The starting design was a nanobody directed at a Zn-ribbon domain-containing OB-fold protein from Sphingomonadaceae. All structures and binding effects described here were computed, and none was measured.

Target sequence, possibly one domain of the protein: MIEASPKDLDAPYWAALEQGRLNLPTCKNCGVWHWPPVSRCAECDSWGLDWHDIPLEGEIFSWTRTWHPFGGTEGLEKPFVTVVVAIPAAGNRRLMGLLEGVADTAPVPIGAAVKGRVSHTRYGETEIPTILWHLAARDGDAQ

Starting nanobody, numbered sequentially along the chain: QVQLQESGGGLVQPGGSLRLSCAASGTIISLYLMGWYRQAPGKERELVASIDFSGTTKYAESVEGRFTISRDNVKNTLYLQMNSLKPEDTAMYYCRDISRGSWGQGTQVTVSS

Folding the sequences together gives this model.
Amino acid sequence: MIEASPKDLDAPYWAALEQGRLNLPTCKNCGVWHWPPVSRCAECDSWGLDWHDIPLEGEIFSWTRTWHPFGGTEGLEKPFVTVVVAIPAAGNRRLMGLLEGVADTAPVPIGAAVKGRVSHTRYGETEIPTILWHLAARDGDAQ
Amino acid sequence: QVQLQESGGGLVQPGGSLRLSCAASGTIISLYLMGWYRQAPGKERELVASIDFSGTTKYAESVEGRFTISRDNVKNTLYLQMNSLKPEDTAMYYCRDISRGSWGQGTQVTVSS
Repeated sequence: MIEASPKDLDAPYWAALEQGRLNLPTCKNCGVWHWPPVSRCAECDSWGLDWHDIPLEGEIFSWTRTWHPFGGTEGLEKPFVTVVVAIPAAGNRRLMGLLEGVADTAPVPIGAAVKGRVSHTRYGETEIPTILWHLAARDGDAQ
Repeated sequence: QVQLQESGGGLVQPGGSLRLSCAASGTIISLYLMGWYRQAPGKERELVASIDFSGTTKYAESVEGRFTISRDNVKNTLYLQMNSLKPEDTAMYYCRDISRGSWGQGTQVTVSS
């Protein structure tokens, strides 16, 4: 059996993103979430992953605002906000993406609910699928 | 906190059928990866079936074609329809919110002649 490289292990993630979906994996045997994916489960020592469709929803864990271009970010509108989003539907595994819809100097609310959509972002000469997060609509049930 | 309450287990003859139910609270089963596990005496707990956000189901090889996982999103209830039961299916069956790692208490299924 030819073992896949780590890049090949995440192929389902990228394939799903190209279709606007989020796929994340569990150990085929014990169901523990792995992100990034691994070929051998650290929990039960078995091989194999199952990939599952997960809603593009989460909570902001952390953020960074960038005002000046760095290598590959020249095509992004500045300033831009990068977020780390915890995904409750996938064992609170964390994904990176861009946050849209926030004023240039506004604080970014850690813990806020977000919904995502897939877009493509140009980094240098490479265009890759990325998740664009936006704050979920706030309503009157904050209490 | 997630609460999962299984029901529908019991004693059944080989070839018979049972439907397990798992009433869920503190979670929304339509948003999360849900599944059924089982543990036979002297064996490790194993995944039997799962259903994801989009409704895609997966089954252990040993039960494929005989068991069907489903859910009722209005009732927030997960089901496992078990047909053509065999003595090898005898186990404690557990509902699990796999997304959050929560387990139900289990319901016993016993298949004997």

The binder's CDR2 lay along the target strand running from Asp50 to Asp53, with Asp52, Phe53, Ser54 and Lys58 making the contacts. In CDR1, Tyr32 rested against the target's Pro88 and Ala89, and Leu33 against its Trp33 and His52. From CDR3, Arg96, Ile98 and Ser99 formed hydrogen bonds to the target loops carrying Cys30, Trp33, Ala89 and Gly91. This design was the first reference, meaning the best design so far, from which each variant was made and against which it was judged.

## Variant 1: L33S/S54H

L33S/S54H ranked far lower than the reference, and the model could not place the binder reliably. Leu33 had covered the target's Trp33 and His52, and Ser54 had sat against its Asp53. A small polar serine may leave those rings exposed, and histidine may crowd the strand, but the two effects could not be separated.

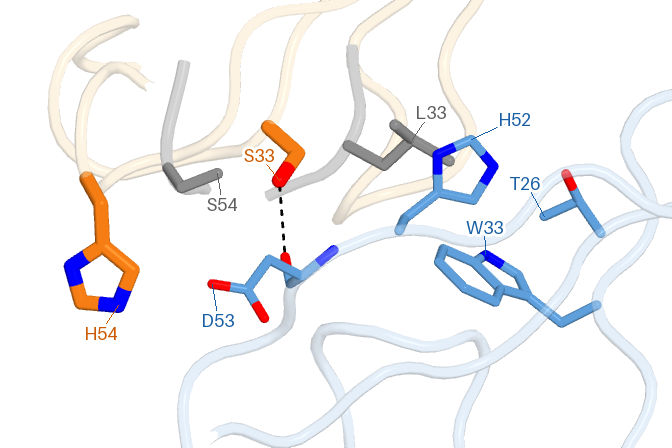
L33S/S54H near target Thr26, Trp33, His52 and Asp53, with old side chains in gray, new ones in orange and target residues in blue. These views use one predicted model apiece and draw its polar contacts as dashes; the text counts only contacts that most of the models share.

## Variant 2: D52R/F53M

D52R/F53M was predicted to be very harmful, leaving the binding mode uncertain. The binder's Asp52 had hydrogen-bonded to the backbone of target Asp53, while Phe53 had paired backbones with that residue and leaned on Ile54 and Pro55. Arginine reverses the charge and adds length, and methionine replaces a rigid ring with a flexible chain. Either could have disturbed the fit.

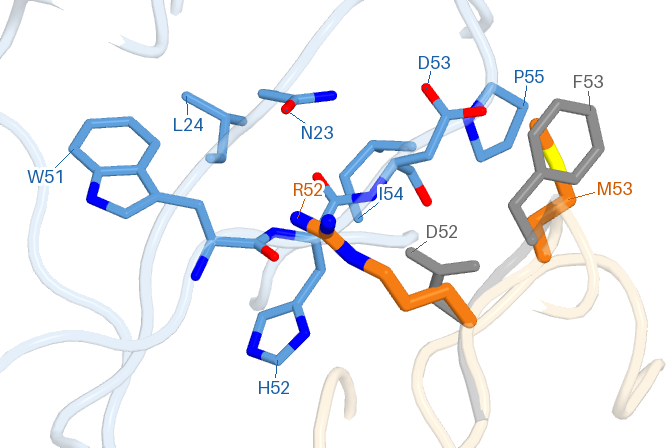
D52R/F53M laid onto the reference pose, beside target Trp51 through Pro55.

## Variant 3: Y32K/I98G

With Y32K/I98G, the design ranked much lower and had no dependable placement. Lysine put a charge where the binder's Tyr32 had met the nonpolar target residues Pro88 and Ala89. Ile98 had bonded to target Trp33 through its backbone, which glycine could still do in principle, although its flexibility might loosen CDR3.

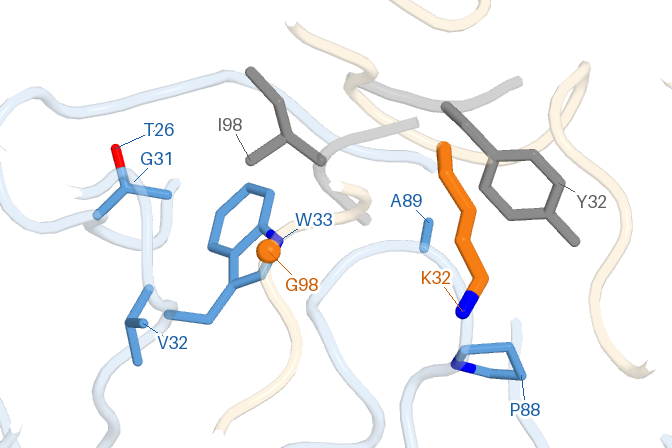
Y32K/I98G, with target Gly31, Val32, Trp33, Pro88 and Ala89.

## Variant 4: F53L/S54D

F53L/S54D also ranked far lower, with the complex poorly defined. Both binder positions had touched target Asp53. Leucine removed the aromatic ring, and the new aspartate may have been repelled by the target's like charge, though neither effect was isolated here.

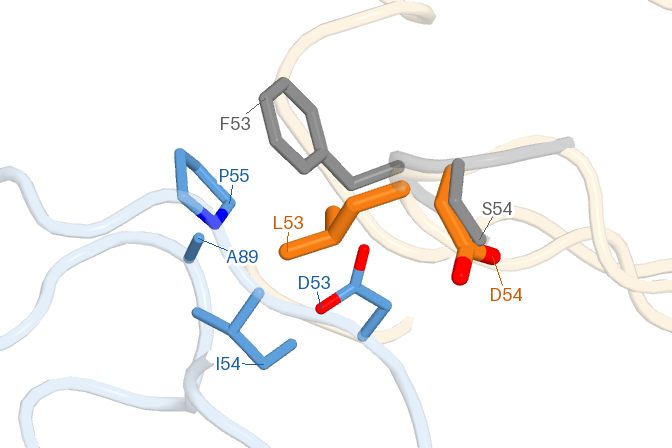
F53L/S54D superimposed on the reference pose, near target Asp53, Ile54, Pro55 and Ala89.

## Variant 5: F53Y/S99N

The prediction for F53Y/S99N was strongly harmful, and no trustworthy arrangement emerged. Tyrosine added a hydroxyl to the ring beside target Ile54 and Pro55. The binder's Ser99 had hydrogen-bonded to target Trp33, Ala89 and Gly91, in a niche that may be too tight for asparagine.

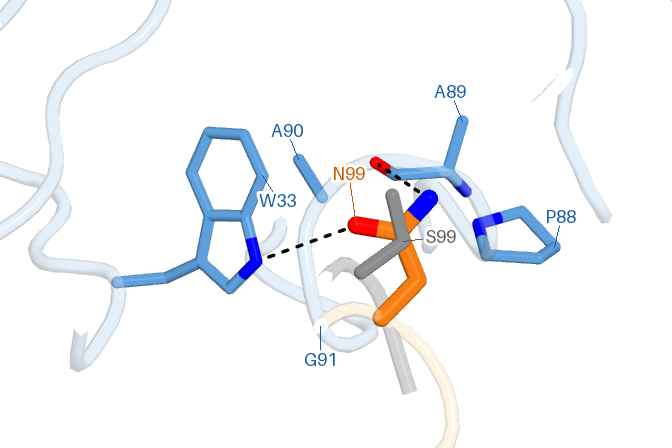
S99N among target Trp33 and Pro88 through Gly91.

## Variant 6: L33T/D52Y

L33T/D52Y ranked well below the reference, by a large margin, and its docking was unresolved. Threonine offered less nonpolar surface than leucine to target Trp33 and His52. Tyrosine replaced the short carboxylate that had bonded to the backbone of target Asp53, and its bulk might have pushed the strand away.

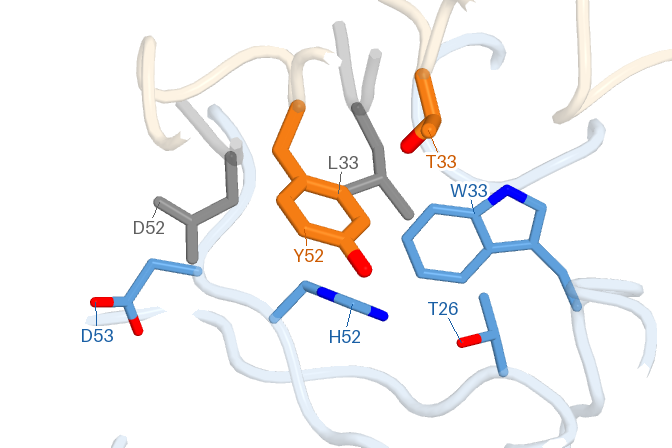
L33T/D52Y next to target Thr26, Trp33, His52 and Asp53.

## Variant 7: S50G/S54T

S50G/S54T was predicted to be very harmful, again without a credible binding geometry. The binder's Ser50 had only grazed target His52, and Ser54 had rested on target Asp53. These modest contacts did not explain so large a drop. Glycine's flexibility or threonine's branching might have altered the shape of CDR2.

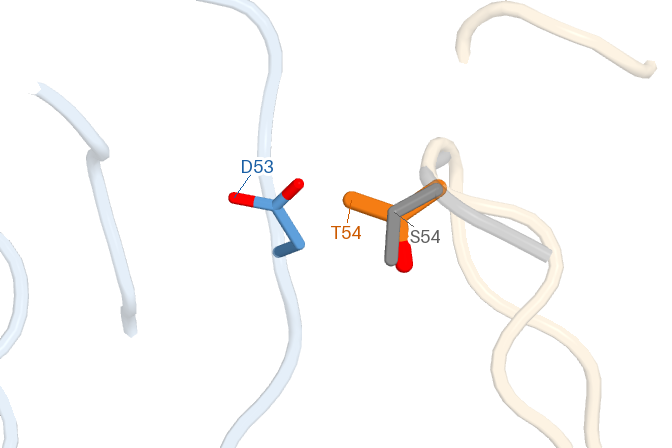
S54T overlaid on the reference pose, beside target Asp53.

## Variant 8: F53L

F53L alone ranked far lower. Leucine nevertheless kept the backbone hydrogen bond with target Asp53 and the contacts with Ile54 and Pro55. The binder's Tyr37 and Leu47 even gained hydrogen bonds to the backbones of target Cys30 and Asn29, respectively, and Ile98 settled against target Trp33.

The contacts therefore did not account for the loss. One inference is that phenylalanine's broad, flat ring fits this surface better than a branched side chain. This mutation might also have been enough to explain variant 4.

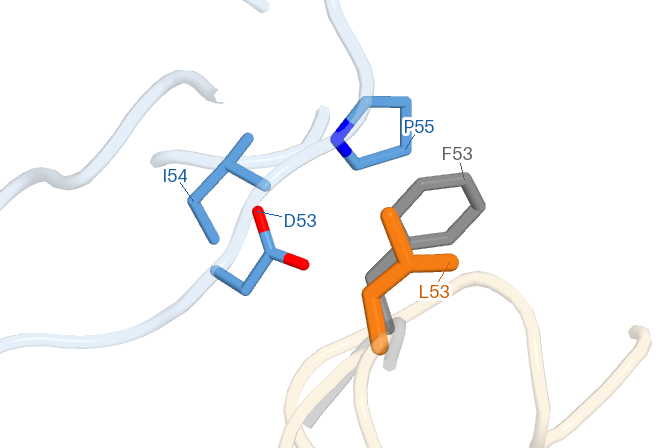
F53L against target Asp53, Ile54 and Pro55.

## Variant 9: F53Y/S99G

F53Y/S99G ranked lower. Tyrosine preserved the contacts of Phe53, and the extra bonds from the binder's Tyr37 and Leu47 reappeared. Gly99 retained the backbone bond with target Gly91 but lost the links to Trp33 and Ala89. That loss suggested a role for the serine side chain, although the tyrosine could also have contributed.

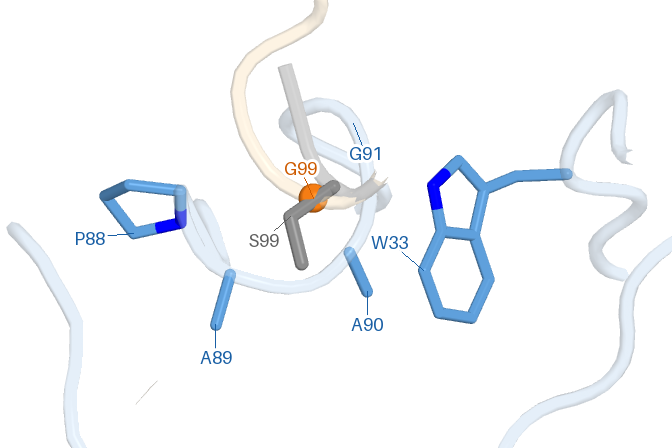
S99G beside target Trp33 and the loop from Pro88 to Gly91.

## Variant 10: Y32F/L33V

Y32F/L33V was predicted to be harmless, ranking about level with the reference, which stayed in place. Phe32 kept target Ala89 but lost Pro88. Val33 still reached target Trp33 and His52, and the binder's Ile98 gained contact with that tryptophan. Unlike the earlier lysine, serine and threonine substitutions, these kept both positions hydrophobic, which may be why they were tolerated.

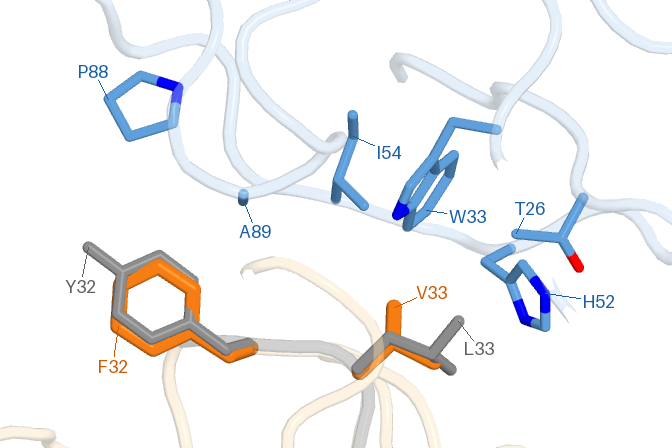
Y32F/L33V, with target Trp33, His52, Pro88 and Ala89.

## Variant 11: K58H/S99I

For K58H/S99I the ranking was far lower, and the binder's position became uncertain. Lys58 had lain against target Asp50 and bonded to the backbone of Trp51, whereas histidine is shorter and mostly uncharged. Isoleucine at binder position 99 removed the hydroxyl and added bulk beside target Ala89. Either mutation could have been responsible.

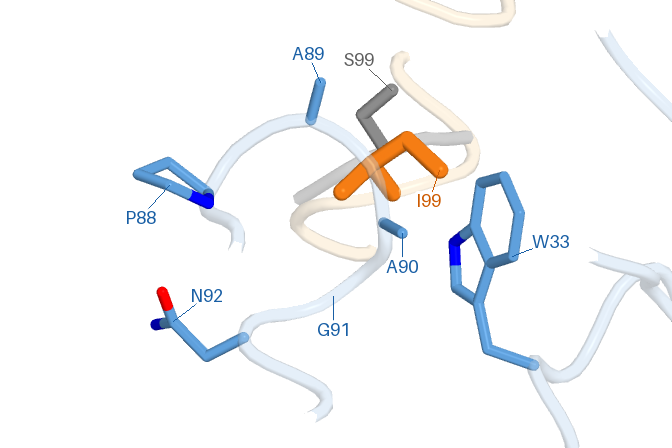
S99I placed on the reference pose, near target Trp33 and Pro88 through Asn92.

## Variant 12: R100T

R100T ranked higher and became the new reference. The binder's Arg100 had only brushed target Pro88, and threonine made no persistent contact with the target. No new interaction at this position explained the gain. Removing a long, charged side chain with no evident partner may have suited the edge of the site, or threonine may have steadied CDR3.

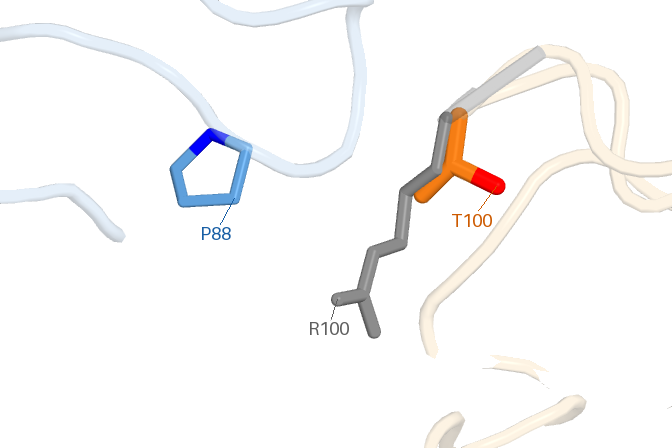
R100T near target Pro88.

## Variant 13: I28T/L31R

Added to R100T, I28T/L31R was predicted to be helpful and was carried forward. The binder's Leu31 had made only glancing contact with target Pro55, Glu57 and Ala89, whereas Arg31 formed a salt bridge with Glu57. Position 28 had no regular target contact before or after.

Elsewhere, the binder's Tyr37 replaced Arg96 in bonding to the backbone of target Cys30, and Lys58 lost a salt bridge it had made with target Asp50 in the reference. The new charge pair was a plausible source of the gain, but L31R was never tested alone.

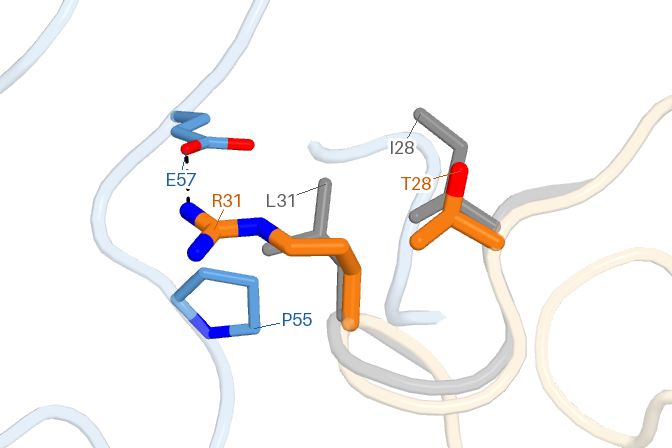
I28T/L31R, with target Pro55 and Glu57.

## Variant 14: M34F/T56S

M34F/T56S left the ranking essentially unchanged and was not retained. Neither binder position engaged the target consistently, before or after mutation, which fitted the neutral result.

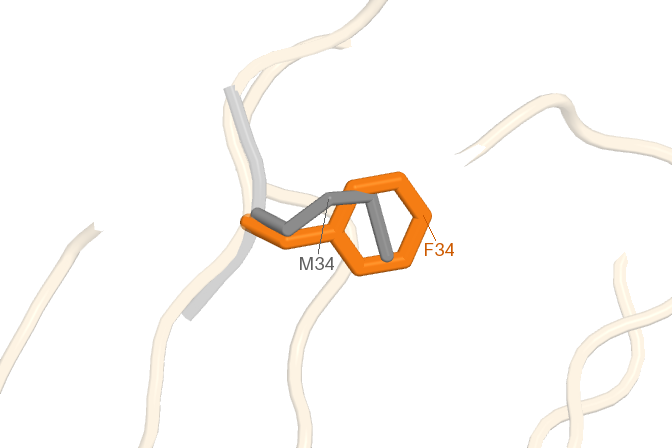
M34F, with no target residue close enough to be drawn.

## Variant 15: I29V/T56S

I29V/T56S ranked higher, and both mutations were kept. Neither residue held a lasting contact with the target, but CDR3's contacts shifted. Arg96 took back the bond to target Cys30 from Tyr37, Ile98 came against target Gly31, and the Ser99 backbone bonded to target Trp33 as it had at the start.

The effect was presumably indirect, perhaps through loop packing. T56S had also appeared in the neutral variant 14, which pointed toward I29V without establishing it as the cause.

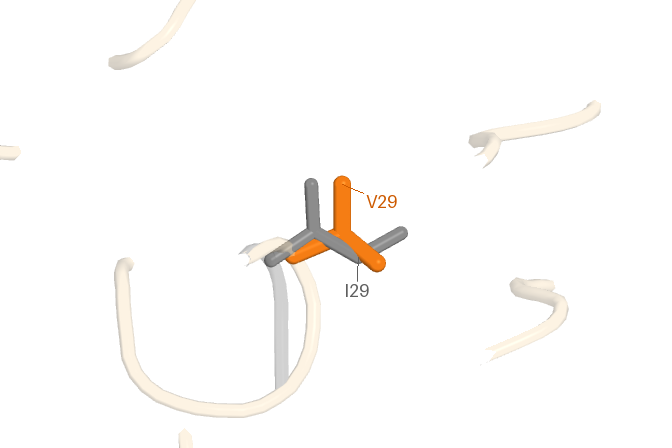
I29V, with no target residue near enough to appear.

## The final design and the target's preferences

Variant 15 was the best overall, carrying I28T/I29V/L31R/T56S/R100T. It ranked far higher than the starting design, and its interface was predicted with confidence.

Final sequence: QVQLQESGGGLVQPGGSLRLSCAASGTTVSRYLMGWYRQAPGKERELVASIDFSGSTKYAESVEGRFTISRDNVKNTLYLQMNSLKPEDTAMYYCRDISTGSWGQGTQVTVSS

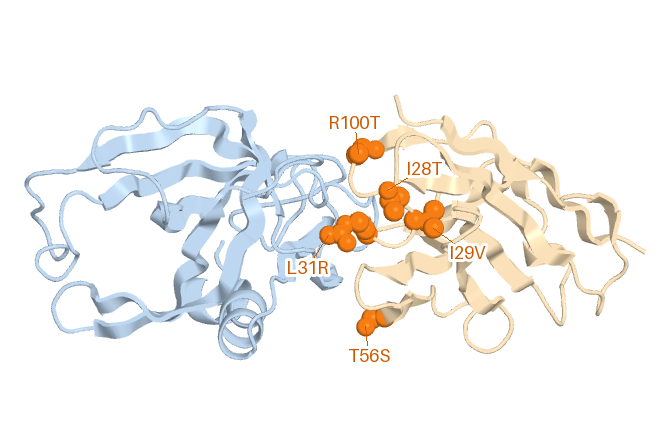
The final complex, with the target in pale blue, the binder in pale orange and side chains that differ from the start as orange spheres.

The predictions favored preserving the central contacts and making changes around them. The clearest preference was for phenylalanine at binder position 53, over target Asp53, Ile54 and Pro55, where even leucine was costly on its own. Evidence for the other central positions came from paired mutations. It favored a short Asp52 and a small Ser54 along the target strand, a long Lys58 reaching target Asp50 and Trp51, and a small, hydrogen-bonding Ser99 between target Trp33 and the Ala89 loop. Ile98 and the untested Arg96 completed the CDR3 contacts.

In CDR1, the predictions favored an aromatic residue at position 32 beside target Ala89, leucine or valine at 33 against target Trp33 and His52, and probably arginine at 31 opposite target Glu57. In CDR3, threonine was preferred to arginine at position 100. The predictions argued against polar replacements at binder positions 32 and 33, added bulk at 52, 54 or 99, and treating extra contacts alone as a sign of a better design.